Interviewer: The target is an acyl-CoA thioesterase from Halobaculum, and the binder is a nanobody.

Target sequence: MTFETTVQPRYRDLDPMGHVNNAVYATYLEHARTAFFREAVGRDLADANVALASLSIEFRRSIDRLGEVTVELAVVDLGTTSATLSYDLRLDGETAATAESVQVALDDEGAPTPIPADVREAFERHPE

Starting nanobody: EVQLVESGGGLVQAGESLRLSCAASGSTSSIVAMGWYRQPPGKQREGVAAILANGSTHYAESVKGRFAISKANAKNTVYLQMNSLRPEDTAVYYCKVDLRKDEYWGQGTQVTVSS

Co-folded model of the target and the binder:
């Protein structure tokens, strides 16, 4: 099953035209990853060392008001040392953006490592 | 399909240097990370170094300051410069490449450091 969380856009997120700045979408995705690790894995993201190797965002429609955004997150690929997550950001039930990110697992000392077993098990419960 | 060809391993004495290379060929356009892992005799495979598409590098504590990872983007090649080698660096070294939905491992190259 997928994972869902919500993000509340703030007044400061809007550009002068009244739309959420495109760069701010990445912070919404980071919020979703943080919530996912805490709720699904039981770890703070700060304690689960990962390096973000890739992030892509496809913008579908502008977020032009301060309404609650739902972020749906799924694990779409799970390798030995890396995982690919997908995101669907929705406002009023309609997709505003889709995204993907690739995370590379690091150990506590910053070295590349196989994904820890508990993280892998939790990720396996959240396929698309 | 990505094929990885590792080279540069061998037998050296403690304190000497080696440079490993790993050339990726095939469908390489979406490589997001490249790295090196090693398997010491009788131990599990462990991470040594990784370089991400944005150029950031990550190292095991035991090799920081001695090893340097780099890449040549035009050649899809990752390198590991190993300086000040120690007997405990003896291992089979594996190249690894990550794409968005796939990963590939090299065949491994033996590095043996004698005292």
């Amino acid at each position: 099953m997928t994972f869902e969380t919500t993000v509340q856009p703030r007044y400061r997120d809007l550009d002068p035209m009244g739309h959420v700045n495109n760069a701010v979408y990445a912070t919404y995705l980071e919020h979703a990853r943080t919530a996912f690790f805490r709720e699904a894995v039981g770890r703070d993201l700060a304690d689960a060392n990962v390096a973000l190797a890739s992030l892509s965002i496809e913008f579908r429609r502008s977020i032009d008001r301060l309404g609650e955004v739902t972020v749906e997150l799924a694990v779409v690929d799970l390798g030995t040392t890396s995982a690919t997550l997908s995101y669907d950001l929705r406002l009023d039930g309609e997709t505003a953006a889709t995204a993907e990110s690739v995370q590379v697992a690091l150990d506590d000392e910053g070295a590349p490592t196989p994904i820890p077993a508990d993280v892998r098990e939790a990720f396996e419960r959240h396929p698309e | 399909e990505v094929q990885l060809v590792e080279s540069g391993g061998g037998l050296v004495q403690a304190g000497e240097s080696l440079r490993l290379s790993c050339a990726a060929s095939g469908s390489t356009s979406s490589i997001v990370a490249m790295g090196w892992y090693r398997q010491p005799p009788g131990k599990q495979r462990e991470g040594v170094a990784a370089i991400l598409a944005n150029g950031s590098t990550h190292y095991a504590e035991s090799v920081k300051g001695r090893f340097a990872i780099s890449k040549a983007n035009a050649k899809n090649t990752v390198y590991l410069q190993m300086n000040s080698l120690r007997p405990e660096d003896t291992a089979v070294y594996y190249c690894k490449v990550d794409l968005r939905k796939d990963e590939y491992w090299g065949q491994g190259t033996q590095v043996t450091v004698s005292s």

How does the starting design sit?

Designer: All structures and outcomes here come from computation, not measurement, and numbering is sequential along each chain, not an antibody scheme. The nanobody covers several strands and two loops. Its CDR3 hydrogen-bonds to target T80, T81, S82 and T84. V32 in CDR1 and L52 in CDR2 touch target A53, while Y37 and A50 rest against target P112. This is our baseline, which any better mutant replaces.

Interviewer: Take Y59D with R100G. True or false: mutant and baseline bind about equally?

Designer: False; predicted binding is worse. Y59 in CDR2 only grazes target residues 109 to 111, while R100 in CDR3 makes a backbone hydrogen bond to target T84. The mutant cannot be placed reliably, and neither mutation can be singled out.

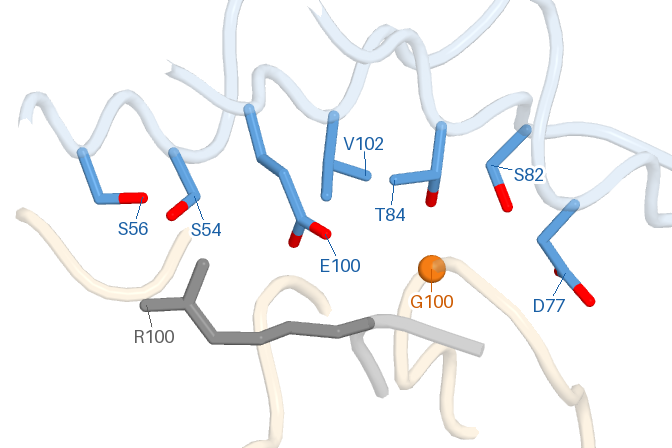
R100G overlaid on the baseline pose near target D77, T84 and E100, with the old side chain gray, the new orange and target residues blue. Each close-up shows one of several predicted models, with close polar atoms joined by dashes; only those that persist from model to model count as bonds in the text.

Interviewer: Any binding benefit from L52K with E103K?

Designer: None; the pair is a predicted liability. Binder L52 touches target A53, and E103 in CDR3 hydrogen-bonds to target T80. No dependable pose emerges with the lysines. Positive charge may suit neither a nonpolar contact nor a site needing a hydrogen-bond acceptor.

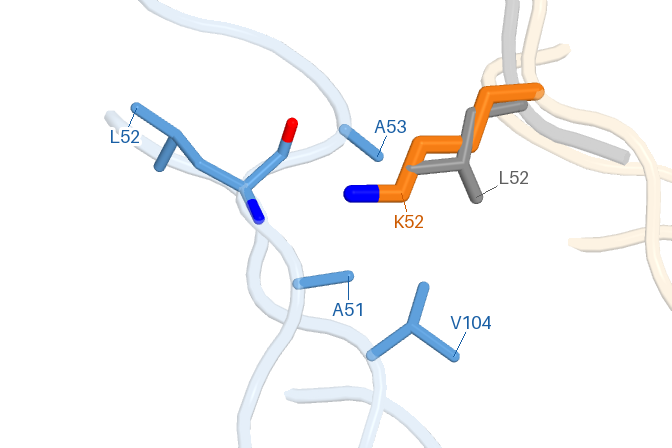
L52K overlaid on the baseline pose near target A51, A53 and V104.

Interviewer: Would A33W with L52I compromise the nanobody's hold?

Designer: Unlikely; the predicted hold tightens greatly, and this becomes the baseline. In CDR1, A33 hardly reaches target V104, whereas tryptophan lies against V104 and P112 and hydrogen-bonds to T81, plausibly filling empty space. I52 keeps target A53 and adds P112. The pose shifts: binder V32, Y37 and H58 each lose a contact, but H58 reaches target G110 and N54 bonds to the backbone of target L52.

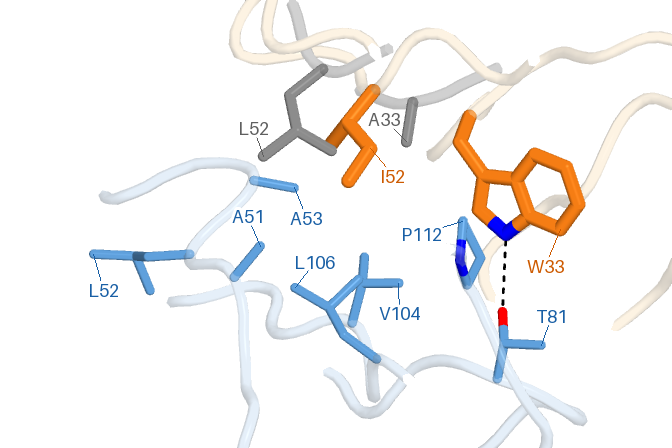
A33W and L52I beside target A53, T81, V104 and P112.

Interviewer: Does I52V with L99Q undermine what the baseline does well?

Designer: Yes, it is predicted to. The shorter valine keeps target A53 but loses P112. In CDR3, L99 skims target S82, and glutamine finds no lasting partner. Neighbouring R100 also loses its contacts with target D77, G79 and T84, so either site could be responsible.

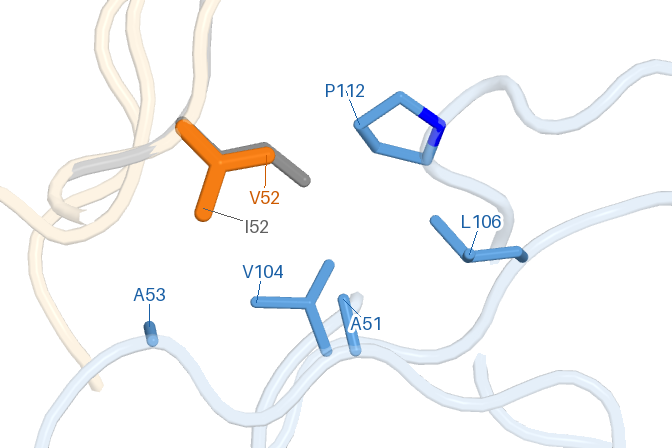
I52V beside target A53, V104 and P112.

Interviewer: Is complex formation favoured or disfavoured by R100F?

Designer: Disfavoured, by prediction. In this baseline, R100 lies along target D77 and T84, shares a backbone hydrogen bond with G79 and forms a salt bridge with target E100. Phenylalanine touches target D77, L78, V102 and others but makes neither bond. Nonpolar contact apparently cannot replace them.

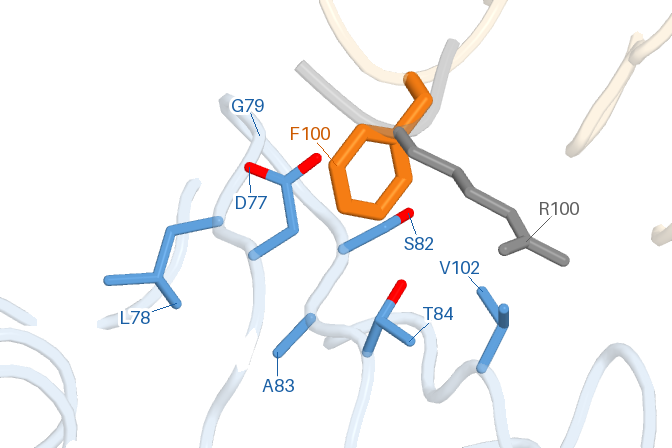
R100F among target D77, L78, S82 and V102.

Interviewer: How would binding shift with D98Q and E103T?

Designer: It would likely weaken. D98 in CDR3 hydrogen-bonds to target T81, which glutamine only brushes. Threonine loses E103's faint contact with target T80, and R100 slips from target D77, G79 and T84. The loop may be seated less well.

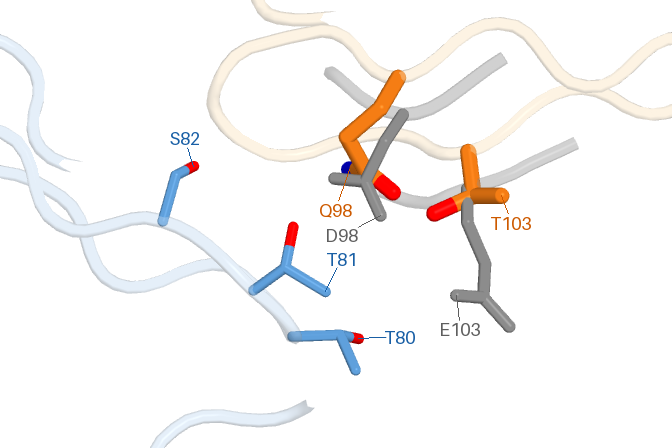
D98Q and E103T near target T80, T81 and S82.

Interviewer: True or false: the K101Y mutant and the baseline bind about equally?

Designer: False; predicted binding is far worse. K101 in CDR3 rests against target D77. Tyrosine only skims target D77, L78 and G79, and R100 loses D77 too. The rigid ring may fit poorly here.

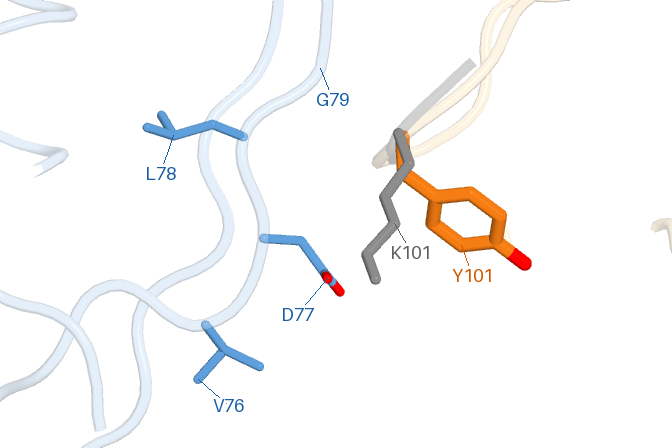
K101Y near target D77, L78 and G79.

Interviewer: Any benefit from W33S?

Designer: None; it is a large predicted liability, leaving no trustworthy pose. Serine can hydrogen-bond, but is presumably too short to span target T81, V104 and P112. This single mutation shows how much the baseline depends on the tryptophan.

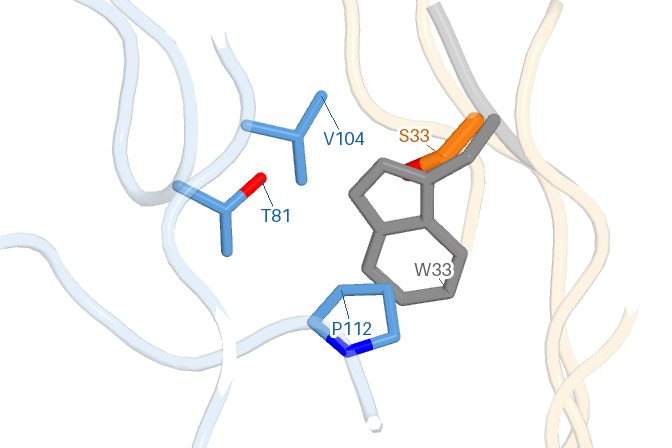
W33S beside target T81, V104 and P112.

Interviewer: Would V32E with W33S compromise the hold?

Designer: Yes, severely in the prediction, with no reliable placement. Besides removing the tryptophan, it puts a charge where binder V32 meets nonpolar target V102. W33S alone is already very damaging, so the glutamate's share is unknown.

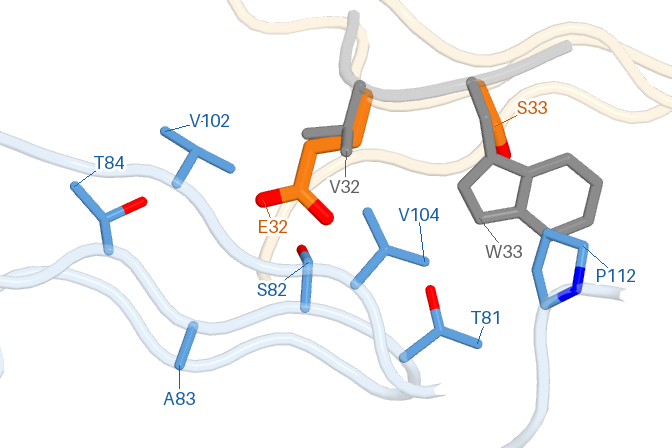
V32E and W33S overlaid on the baseline pose near target T81, V102, V104 and P112.

Interviewer: Does I52F with L99M undermine the baseline?

Designer: Yes, predicted binding falls. Phenylalanine adds target A51 and V104 to isoleucine's contacts, and methionine remains peripheral, like leucine. But binder N54 loses its bond to target L52 and its contact with A53. The larger ring may push CDR2 off that strand.

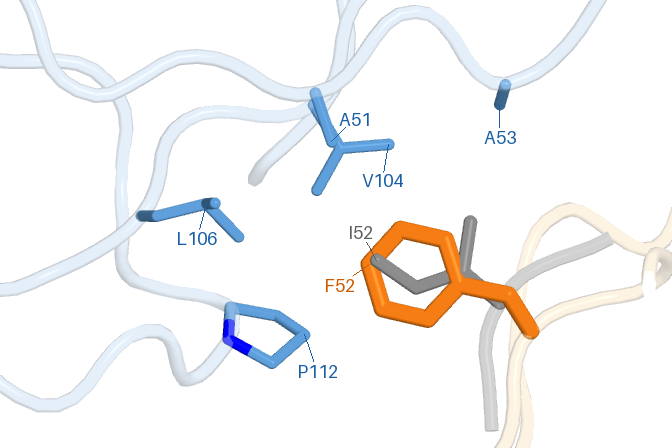
I52F among target A51, A53, V104 and P112.

Interviewer: Does Y59I favour or disfavour complex formation?

Designer: It is predicted to favour it, and joins the baseline. Neither tyrosine nor isoleucine at this CDR2 position keeps a steady hold on the target, so the contacts don't explain the gain.

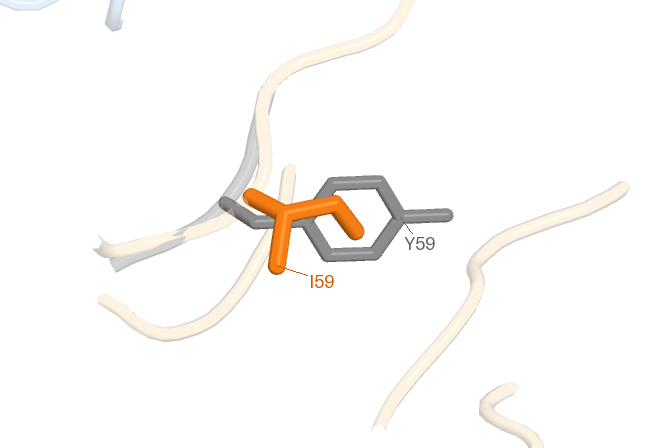
Y59I, with no target residue close enough to draw.

Interviewer: How would binding shift with A50K and L99I?

Designer: It would likely weaken. Lysine in CDR2 touches target P112 as alanine does, while I99 loses the light contact with target S82. W33 loses target V104, R100 loses D77, and H58 trades its bond to the backbone of target E109 for one to the side chain. A long, charged residue may crowd the tryptophan's site.

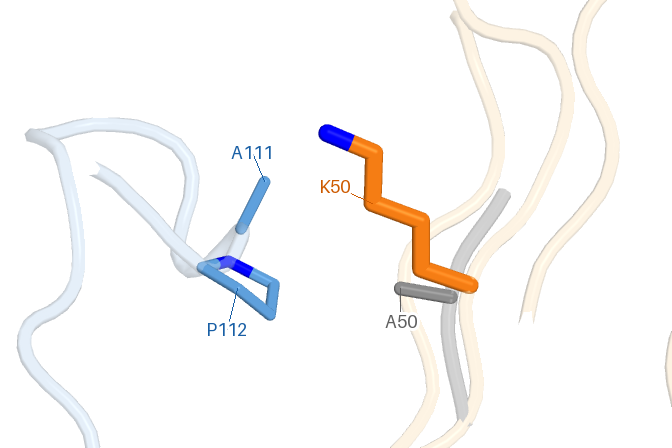
A50K beside target A111 and P112.

Interviewer: True or false: D98A with L99F binds about as well as the baseline?

Designer: False; predicted binding is better, and both mutations carry forward. Alanine gives up D98's hydrogen bond to target T81, and phenylalanine, like leucine, only brushes S82. However, binder E103 now bonds to both the backbone and side chain of T81. Removing the aspartate may let the glutamate move in, though neither mutation is tested alone.

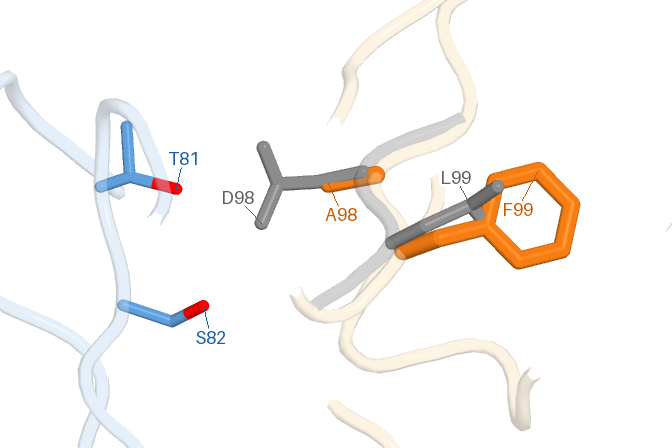
D98A and L99F near target T81 and S82.

Interviewer: Any benefit from N54M with R100H?

Designer: None; they are a large predicted liability. Methionine touches target residues 52 to 54 but lacks N54's hydrogen bonds to that strand. Histidine bonds to target D77 and S82 yet loses the E100 salt bridge and G79 bond, and E103 loses its T81 bonds. The new contacts seem a poor exchange.

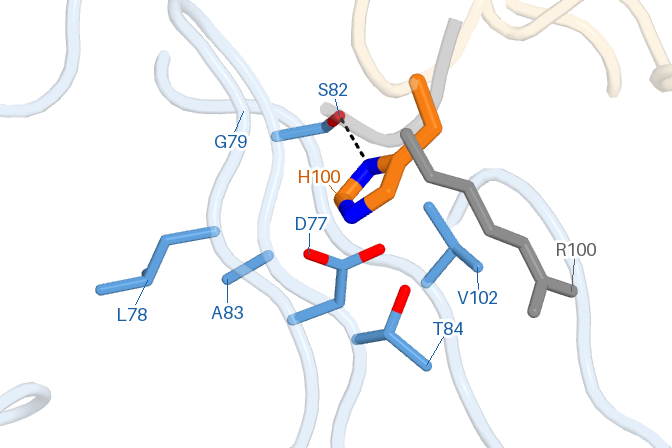
R100H among target D77, L78, S82 and A83.

Interviewer: Would N54L with R100Y compromise the hold?

Designer: Yes, badly by prediction, and no credible pose remains. Leucine's side chain cannot bond to the backbone of target L52, and tyrosine has no positive charge for target E100. Either loss could contribute.

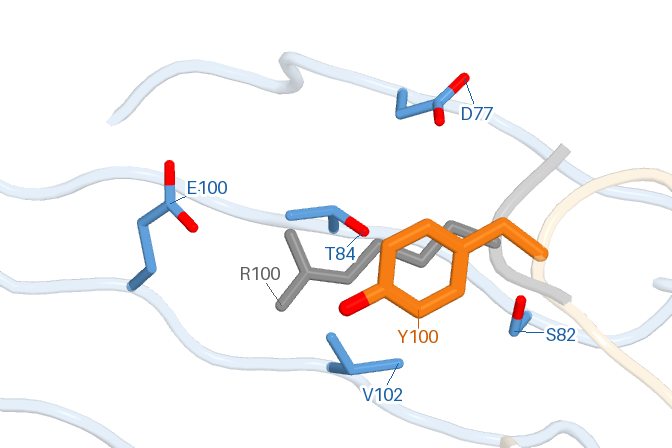
R100Y near target D77, T84 and E100.

Interviewer: Does K101L undermine the baseline?

Designer: No, it keeps pace in the prediction, so lysine stays. Leucine retains the contact with target D77, while R100 gains a salt bridge there and loses T84. Given the tyrosine result, shape may matter more than charge at 101.

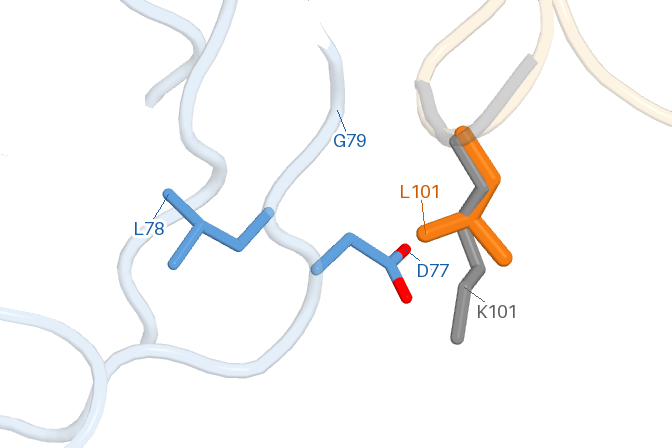
K101L near target D77, L78 and G79.

Interviewer: Is complex formation favoured or disfavoured by R100Y with E103R?

Designer: Strongly disfavoured in the prediction, with no reliable pose. Tyrosine removes the charge facing target E100, and arginine's side chain cannot accept hydrogen bonds from target T81 as glutamate's does. Both ends of CDR3's grip are probably disturbed.

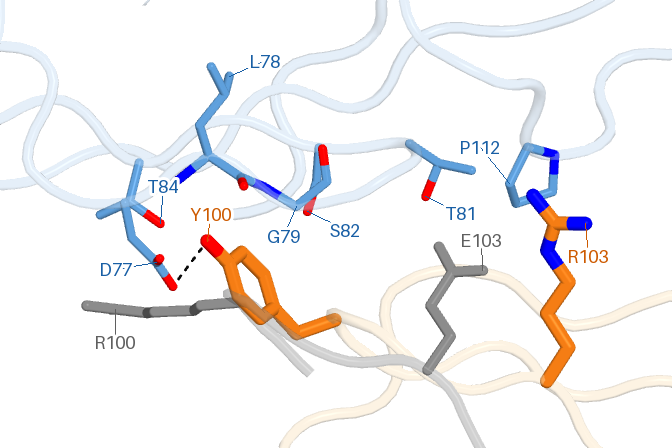
R100Y and E103R near target D77, T81 and T84.

Interviewer: How would binding shift with I52L and R100G?

Designer: It would likely weaken greatly. Leucine loses target A53 and only grazes A51, V104 and P112, while N54 loses its backbone bond to A53. Glycine replaces all of arginine's contacts with a backbone bond to target S82. The damage may come from both sites.

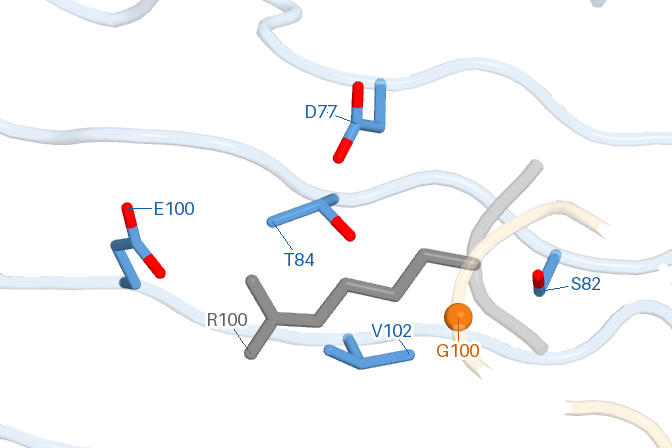
R100G near target D77, S82, T84 and E100.

Interviewer: Which design comes out best overall?

Designer: The one carrying A33W, L52I, Y59I, D98A and L99F. Its predicted binding is far better than the starting design's, and its interface is modelled with confidence.

Final nanobody: EVQLVESGGGLVQAGESLRLSCAASGSTSSIVWMGWYRQPPGKQREGVAAIIANGSTHIAESVKGRFAISKANAKNTVYLQMNSLRPEDTAVYYCKVAFRKDEYWGQGTQVTVSS

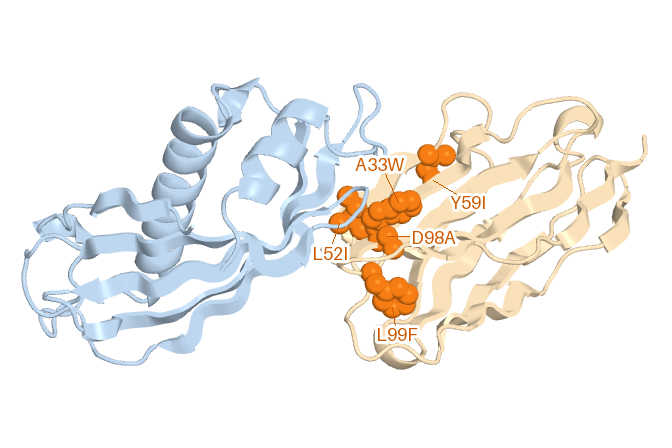
The final complex, with the target pale blue, the binder pale orange and side chains differing from the start as orange spheres.

Interviewer: What does this target want from a binder?

Designer: The predictions favour a nonpolar centre with specific polar bonds around it. The clearest preferences are tryptophan at binder 33, covering target V104 and P112 while bonding to T81, and arginine at 100, pairing with target E100. With less direct evidence, they favour small A50 against target P112, medium-sized I52 against A53, N54 bonding to the strand backbone, and E103 accepting bonds from T81. Binder V32 and H58 also touch target V102 and the E109 loop. I59 and the A98 and F99 pair help despite little or no contact, and 101 takes lysine or leucine.

The predictions argue against shrinking 33, replacing the arginine at 100 or putting tyrosine at 101. Positive charge at 50, 52 or 103 and nonpolar residues at 54 also fare poorly, though only in paired mutations. Above all, extra contact tends not to pay when it costs the hydrogen bonds and salt bridge already in place.